The target is a FUS5-like esterase from rosids.

Target sequence: MLGSQLRSRKPRILCLHGFRTSGEILKKMMGKWPDAVLEKFDFDFPDALFPAKGKSDIEGLYDPPYYEWYQVNKVECFNFEECIAYIEDYMIKHGPFDGLLGFSQVK

Starting binder: MSEELVEEIIKKIEEDGRIVLALRLELREDEDGKMYLHLRVEIPPDEDDPDPDIKLAAAVYKRYVERLKKRKQ

Computed backbone of the complex, before any changes:
């Protein structure tokens, strides 16, 4: 560590992007924060397992590709358990993580 | 204010050791229709949130924290 206090690493935060968006899009959104804030964390922005199988609400604002963590039909979301297990394993493999960030579009 | 919140979060991690944080990032719309980001801490996250993205994050958080506890045993 370069001349600062003894700290082995920055806090590592896993960032889960929103439905039919992407890790790159979330990174771009958060990239508008001041550099002084951004440099204090080690943010990780994985893309979800599944390519988006429908229209994204942010089409035209942010470029594809788009991904989804879970899949929907007319009635319900499904593949939730598979997704939870995947992300849990991701956090073990690519960790340690000090935090988890979830994204929500408030309407 | 969000810079101050972020610095408080970092201090807590440094002082309290390894804490698993749950952060909620909201994309909101102001009165003029402009979009902005709002960050808040939500510990524990709400597993029953109507937003499936938040439900997912909450479920993963719970599983990861439980996994870490078992590894210390």
């Amino acid at each position: 560590m370069l001349g600062s206090q003894l700290r082995s690493r920055k806090p590592r935060i896993l960032c889960l992007h929103g439905f039919r968006t992407s890790g790159e899009i979330l990174k771009k959104m958060m990239g508008k924060w001041p550099d002084a804030v951004l440099e204090k964390f080690d943010f990780d922005f994985p893309d979800a397992l599944f390519p988006a199988k429908g229209k994204s609400d942010i089409e035209g604002l942010y470029d594809p590709p788009y991904y989804e963590w879970y899949q929907v039909n007319k009635v319900e979301c499904f593949n939730f358990e598979e997704c939870i297990a995947y992300i849990e394993d991701y956090m073990i493999k690519h960790g340690p993580f000090d935090g988890l960030l979830g994204f929500s579009q408030v309407k | 204010m969000s810079e101050e919140l972020v610095e408080e979060i970092i201090k807590k991690i440094e002082e309290d050791g390894r804490i698993v944080l749950a952060l909620r990032l909201e994309l909101r719309e102001d009165e003029d229709g402009k979009m902005y980001l709002h960050l808040r801490v939500e510990i524990p996250p709400d597993e029953d949130d109507p937003d499936p993205d938040i439900k997912l994050a909450a479920a993963v958080y719970k599983r990861y924290v439980e996994r870490l506890k078992k590894r210390k045993q």

Every structure and binding outcome here is computed rather than measured.

## Mutant 1

Can changing the binder's Leu23 to Arg and Leu25 to Ile be regarded as beneficial for engaging the target?

Prediction: No, it is highly detrimental.

Both sit on the binder's first strand, which pairs with a target strand. Leu23 packs against target Leu101, and Leu25 against Met30, Trp33, Leu101 and Phe103. In the mutant, the pairing slips and this packing disappears, suggesting that charge suits the greasy patch poorly. The starting design remains the template, the best so far.

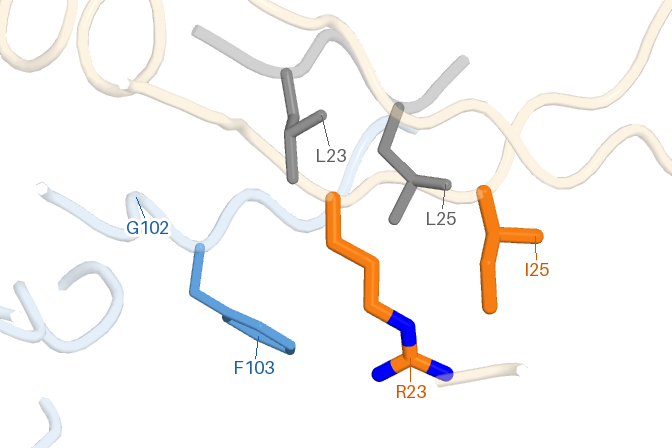
Leu23 to Arg and Leu25 to Ile near target Gly102 and Phe103, with the old binder overlaid on the new pose (old side chains gray, new orange, target blue). Throughout, dashed lines are the polar contacts of just the one model drawn; only those that persist from model to model count as bonds in the text.

## Mutant 2

Do Glu7 to Arg and Glu26 to Pro leave the target bound more firmly than the template does?

Prediction: No, less firmly.

Position 7, on the first helix, loses only a faint contact with target Lys40. Pro26 loosens the packing against target Val106, and backbone hydrogen bonds vanish earlier in the strand. Proline, which lacks an amide hydrogen and fits strands badly, is the likelier culprit.

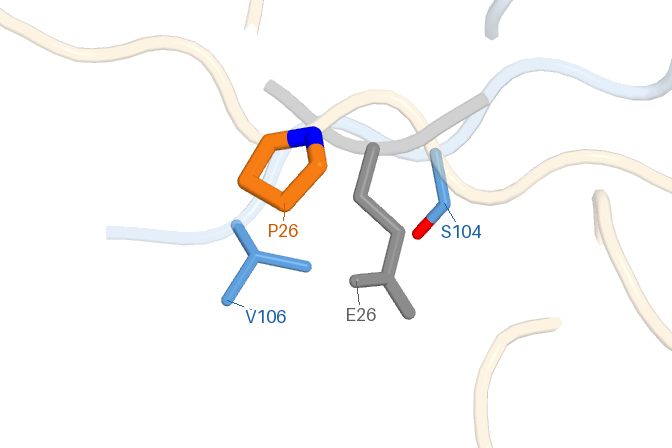
Glu26 to Pro beside target Ser104 and Val106.

## Mutant 3

Are Glu3 to Met and Arg28 to Val bad news for binding?

Prediction: No, neither good nor bad.

Where Glu3 only grazes the target, Met3 settles against its Ala36, Val37 and Lys40. At the strand's end, Val28 gives up most of the arginine's contact with target Val106. Gain and loss may cancel, and the template stays.

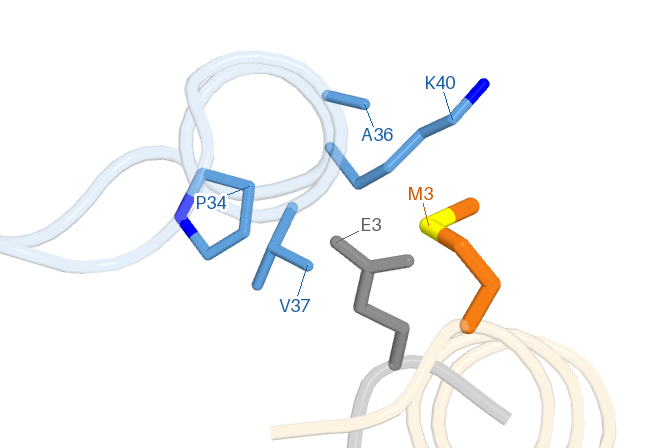
Glu3 to Met with target Pro34, Ala36, Val37 and Lys40.

## Mutant 4

How is the thermodynamic favourability of binding affected by Leu23 to Ile and Ile54 to Thr?

Prediction: It goes down.

Ile23 still packs against target Leu101 but drops the backbone hydrogen bond to Leu100. On the second helix, the smaller Thr54 hardly reaches target Ser104, where isoleucine rests. Either loss could matter.

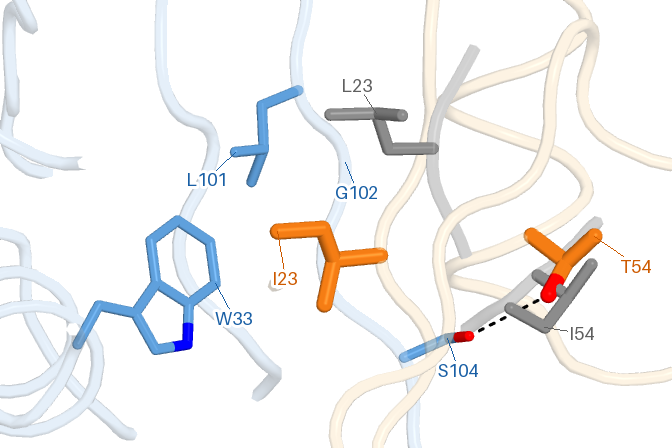
Leu23 to Ile and Ile54 to Thr near target Trp33, Leu101, Gly102 and Ser104, with the old binder overlaid.

## Mutant 5

Is the mutant with Leu23 to Tyr and Leu25 to Phe a stronger binder than the template?

Prediction: No, weaker.

The strand slides along its partner. Tyr23 reaches target Trp33 and Leu101, but Phe25 keeps only Phe103 of the leucine's four packing partners. Two rings may be too bulky for this patch.

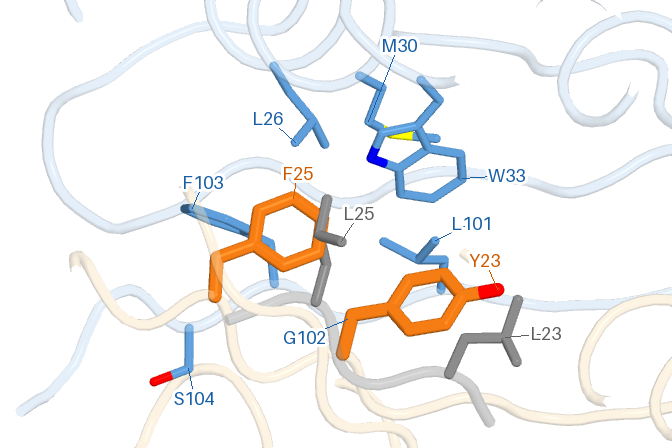
Leu23 to Tyr and Leu25 to Phe near target Met30, Trp33, Leu101 and Phe103, with the old binder overlaid.

## Mutant 6

Can Glu26 to Ser with Asp53 to Leu be regarded as beneficial for binding?

Prediction: No, it is inconsequential.

Ser26 lets go of target Val106. On the second helix, Asp53 hydrogen-bonds to target Tyr70 and the Phe19 backbone, whereas Leu53 packs against Leu16, Trp69, Gly102 and Phe103. Nonpolar contact apparently compensates for the lost bonds.

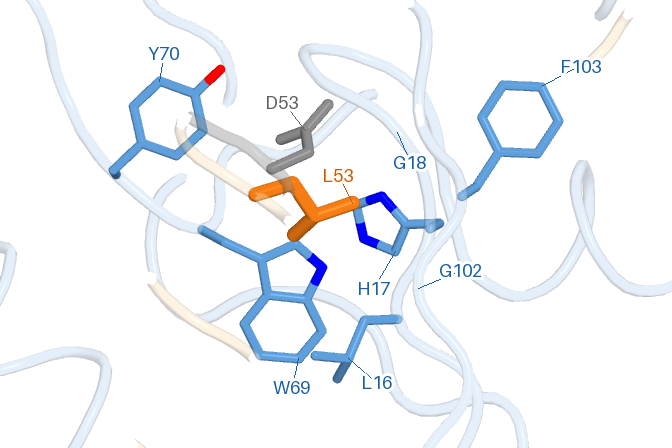
Asp53 to Leu among target Leu16, Trp69, Tyr70 and Phe103.

## Mutant 7

Does Asp53 to Leu alone leave the target bound more firmly?

Prediction: No, about as firmly.

The leucine finds the same partners, so the trade looks even in itself, and Glu26 to Ser seems to matter little. The template keeps Asp53.

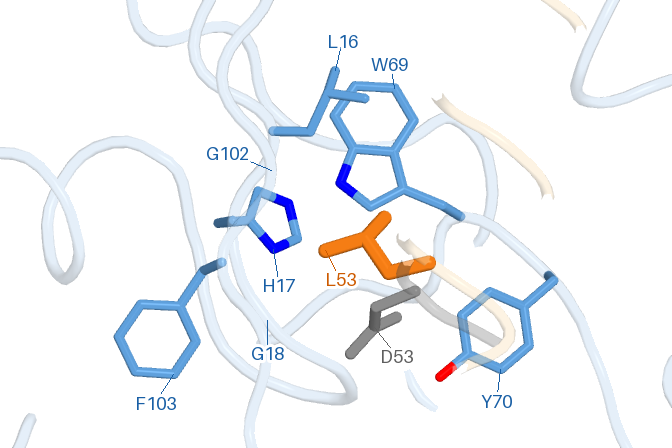
Asp53 to Leu alone, near target Leu16, Gly18, Trp69 and Phe103.

## Mutant 8

Is Val20 to Leu bad news for binding?

Prediction: No, it's good news.

Early in the first strand, Val20 only brushes target Asp98. The longer leucine lies against Asp98 and Gly99, which plausibly secures this end of the pairing, although the binder's Tyr64 loses a hydrogen bond. This mutant becomes the template.

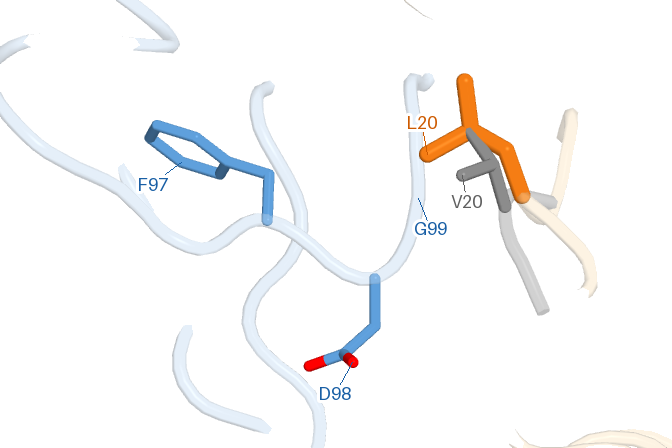
Val20 to Leu beside target Phe97, Asp98 and Gly99.

## Mutant 9

How does the favourability of binding respond to Leu23 to Met and Val60 to Met?

Prediction: It goes down sharply.

Met23 keeps the leucine's contacts and adds target Ile13. On the second helix, Met60 retains target Ile84 and Ile87 but exchanges Leu100 for Glu88. Flexible methionines may fit less snugly, though these small differences hardly explain so large a drop.

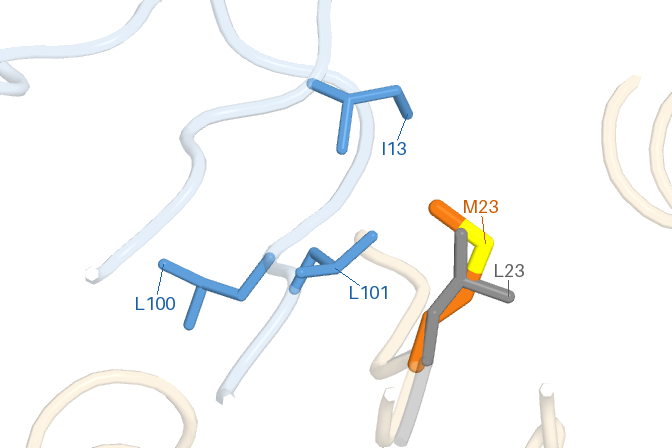
Leu23 to Met with target Ile13, Leu100 and Leu101.

## Mutant 10

Do Leu20 to Tyr and Leu27 to Pro make a stronger binder?

Prediction: No, a weaker one.

Tyr20 gives up the leucine's packing on target Asp98 and Gly99. Pro27 still meets target Phe103 but loses the backbone hydrogen bonds to Ser104 and Val106, one of which would need the amide hydrogen that proline lacks. Both ends of the strand appear loosened.

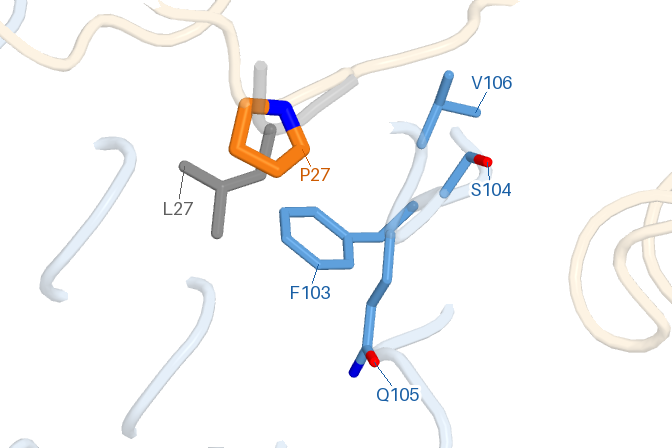
Leu27 to Pro along target Phe103, Ser104, Gln105 and Val106.

## Mutant 11

Can Leu21 to Ile with Leu39 to Gln be regarded as beneficial for binding?

Prediction: Yes, it is beneficial.

The pairing shifts by two residues: Leu21 bonds to the backbone of target Asp98 and Leu100, whereas Ile21 bonds to Leu100 and Gly102 and packs against Leu101. On the second strand, Gln39 turns a marginal contact into hydrogen bonds with target Trp33 and the Met29 backbone. Isoleucine's liking for strands and glutamine's polar tip could each contribute. Both replacements enter the template, although Leu20 loses its earlier packing.

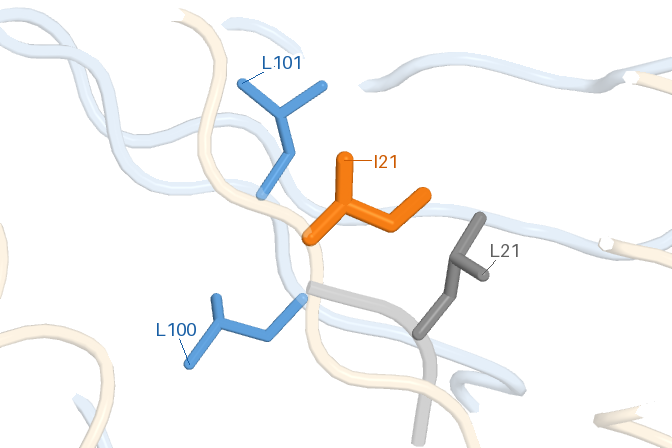
Leu21 to Ile beside target Leu100 and Leu101, with the old binder overlaid.

## Mutant 12

Do Arg18 to Ala and Arg24 to Phe leave the target bound more firmly?

Prediction: Yes, more firmly.

In the loop before the first strand, Ala18 surrenders the arginine's hydrogen bond to target Phe97 and most of its contact with Asp98. Phe24 lies against target Ser104 and Val106, where Arg24 only grazes Ser104. The ring's broad surface is a plausible source of the gain, but neither replacement is tried alone. Both are carried forward.

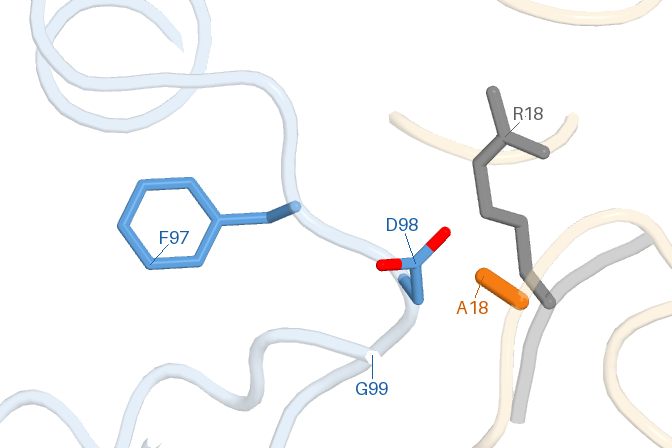
Arg18 to Ala near target Phe97, Asp98 and Gly99.

## Mutant 13

Is Leu37 to Gly bad news for binding?

Prediction: No, neither good nor bad.

In this template, the second strand's Leu37 makes only fleeting contact with target Leu61, so removing its side chain seems to cost little. The template is unchanged.

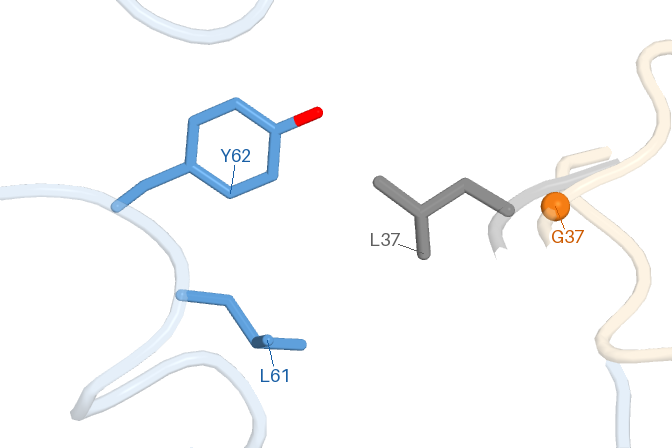
Leu37 to Gly near target Leu61 and Tyr62.

## Mutant 14

What happens to the favourability of binding with Leu37 to Val and Tyr61 to Leu?

Prediction: It goes down.

Val37 has no lasting target contact. On the second helix, the binder's new Leu61 packs against target Gly99 and Leu100, closer than the tyrosine, but its Leu23 loses target Met30 and Leu101. Since position 37 tolerates even glycine, suspicion falls on position 61.

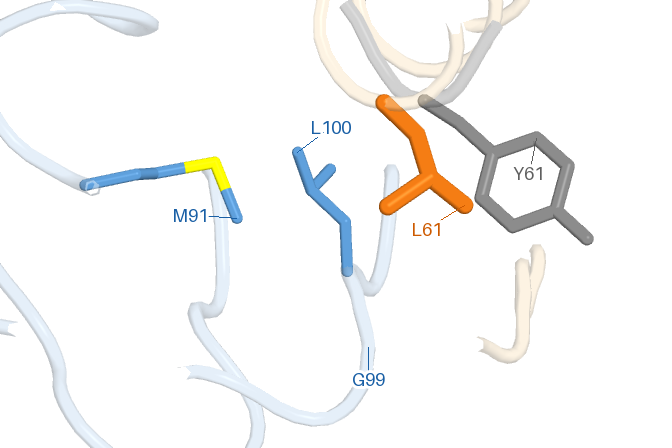
Tyr61 to Leu with target Met91, Gly99 and Leu100.

## Mutant 15

Is the mutant with Ile13 to Tyr and Ile21 to Gln a stronger binder?

Prediction: No, far weaker.

Ile13, on the first helix, rests against target Pro11 and Asp98, while Ile21 anchors the strand at Leu101. Neither replacement holds any steady contact, and the binder shifts position. A bulky ring and a polar amide seem poor substitutes for these compact hydrophobic side chains.

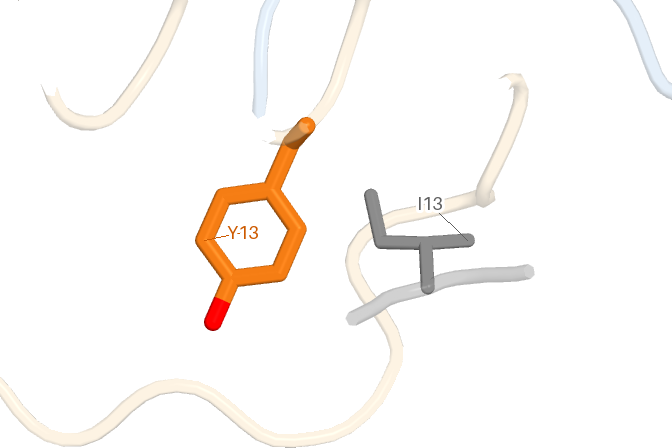
Ile13 to Tyr, with the old binder overlaid and no target residue close enough to draw.

## Mutant 16

Can Ala22 to Gly be regarded as beneficial for binding?

Prediction: No, it is inconsequential.

Either residue only skims target Gly102, so this strand position's methyl group appears dispensable. Minor contacts gained elsewhere bring no advantage, and Ala22 stays.

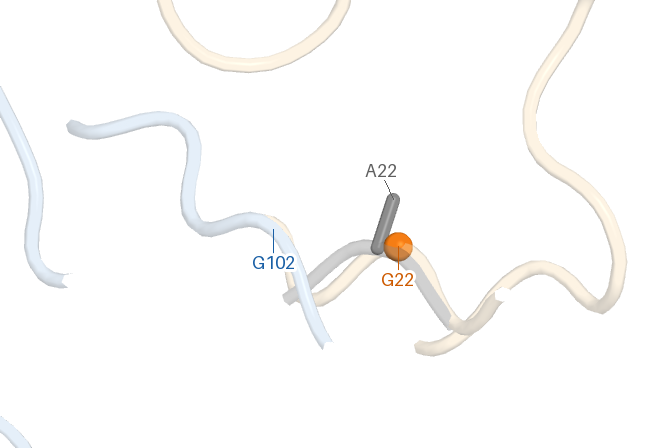
Ala22 to Gly opposite target Gly102.

## Mutant 17

Does Ala18 to Asn leave the target bound more firmly?

Prediction: No, less firmly.

Asn18 loses the alanine's light touch on target Asp98 and Gly99. Next door, the binder's Ile19 loses its backbone bonds to target Asp98 and Leu100, and its Ile21 leaves Leu101. Asparagine may favor a loop shape that unsettles the strand.

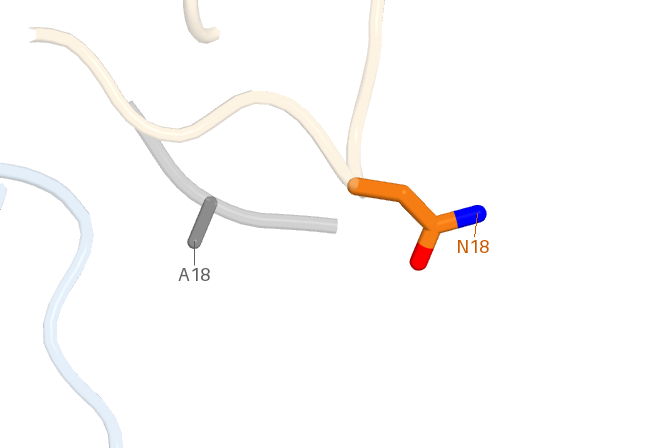
Ala18 to Asn, with the old binder overlaid and no target residue close enough to draw.

## Mutant 18

Are Asp51 to Leu and Val60 to Tyr bad news for binding?

Prediction: Yes, very bad news.

Leu51 cannot make the loop aspartate's hydrogen bond to target Ser104. Tyr60 adds target Glu88 and Met91 to the valine's partners, but the binder's Ala59 and Tyr64 lose packing, as though the ring props the helix away. Either replacement could be responsible.

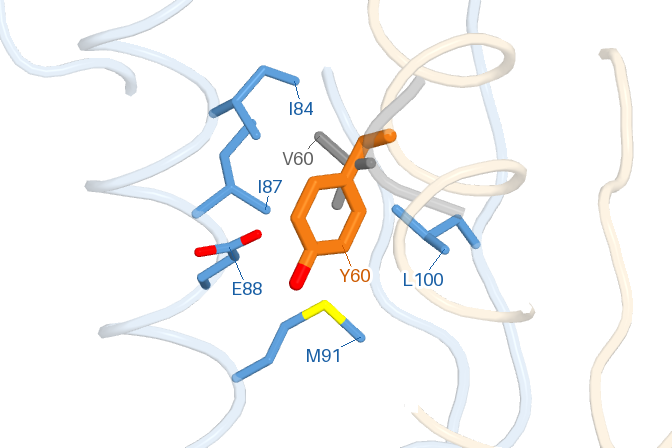
Val60 to Tyr among target Ile84, Ile87, Glu88, Met91 and Leu100.

## What this target wants

The best design is mutant 12, predicted to bind far better than the start. It carries Arg18 to Ala, Val20 to Leu, Leu21 to Ile, Arg24 to Phe and Leu39 to Gln.

Final binder: MSEELVEEIIKKIEEDGAILIALFLELREDEDGKMYLHQRVEIPPDEDDPDPDIKLAAAVYKRYVERLKKRKQ

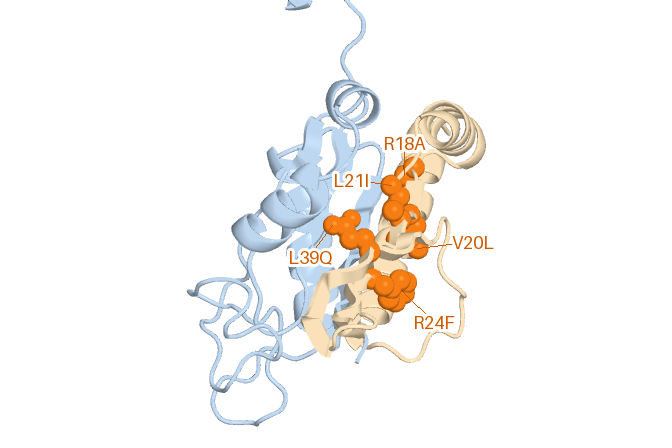
The final complex, with the target pale blue, the binder pale orange and the changed side chains as orange spheres.

The predictions favor a binder strand that pairs, through Ile19, Ile21, Leu23 and Leu25, with the target backbone from Asp98 to Val106. The last three need aliphatic side chains to cover target Met29, Met30, Trp33, Leu101 and Phe103. Alongside them, the favored design has a ring at 24, alanine at 18 and a hydrogen-bonding Gln39 facing target Trp33.

The binder's second helix lays Leu56, a compact Val60 and Tyr64 on the hydrophobic surface around target Ile84, Ile87 and Met91, while its Arg63 and Arg67 form salt bridges with target Glu88. Its first helix adds nonpolar contacts through Val6, Ile9 and Ile13. Binder positions 22, 37 and 53 tolerate some change.

The predictions argue against asparagine at 18. Judging from paired replacements, they also discourage proline in the pairing strand, polar or bulky residues on its buried face, larger side chains at 60 and loss of the Asp51 hydrogen bond.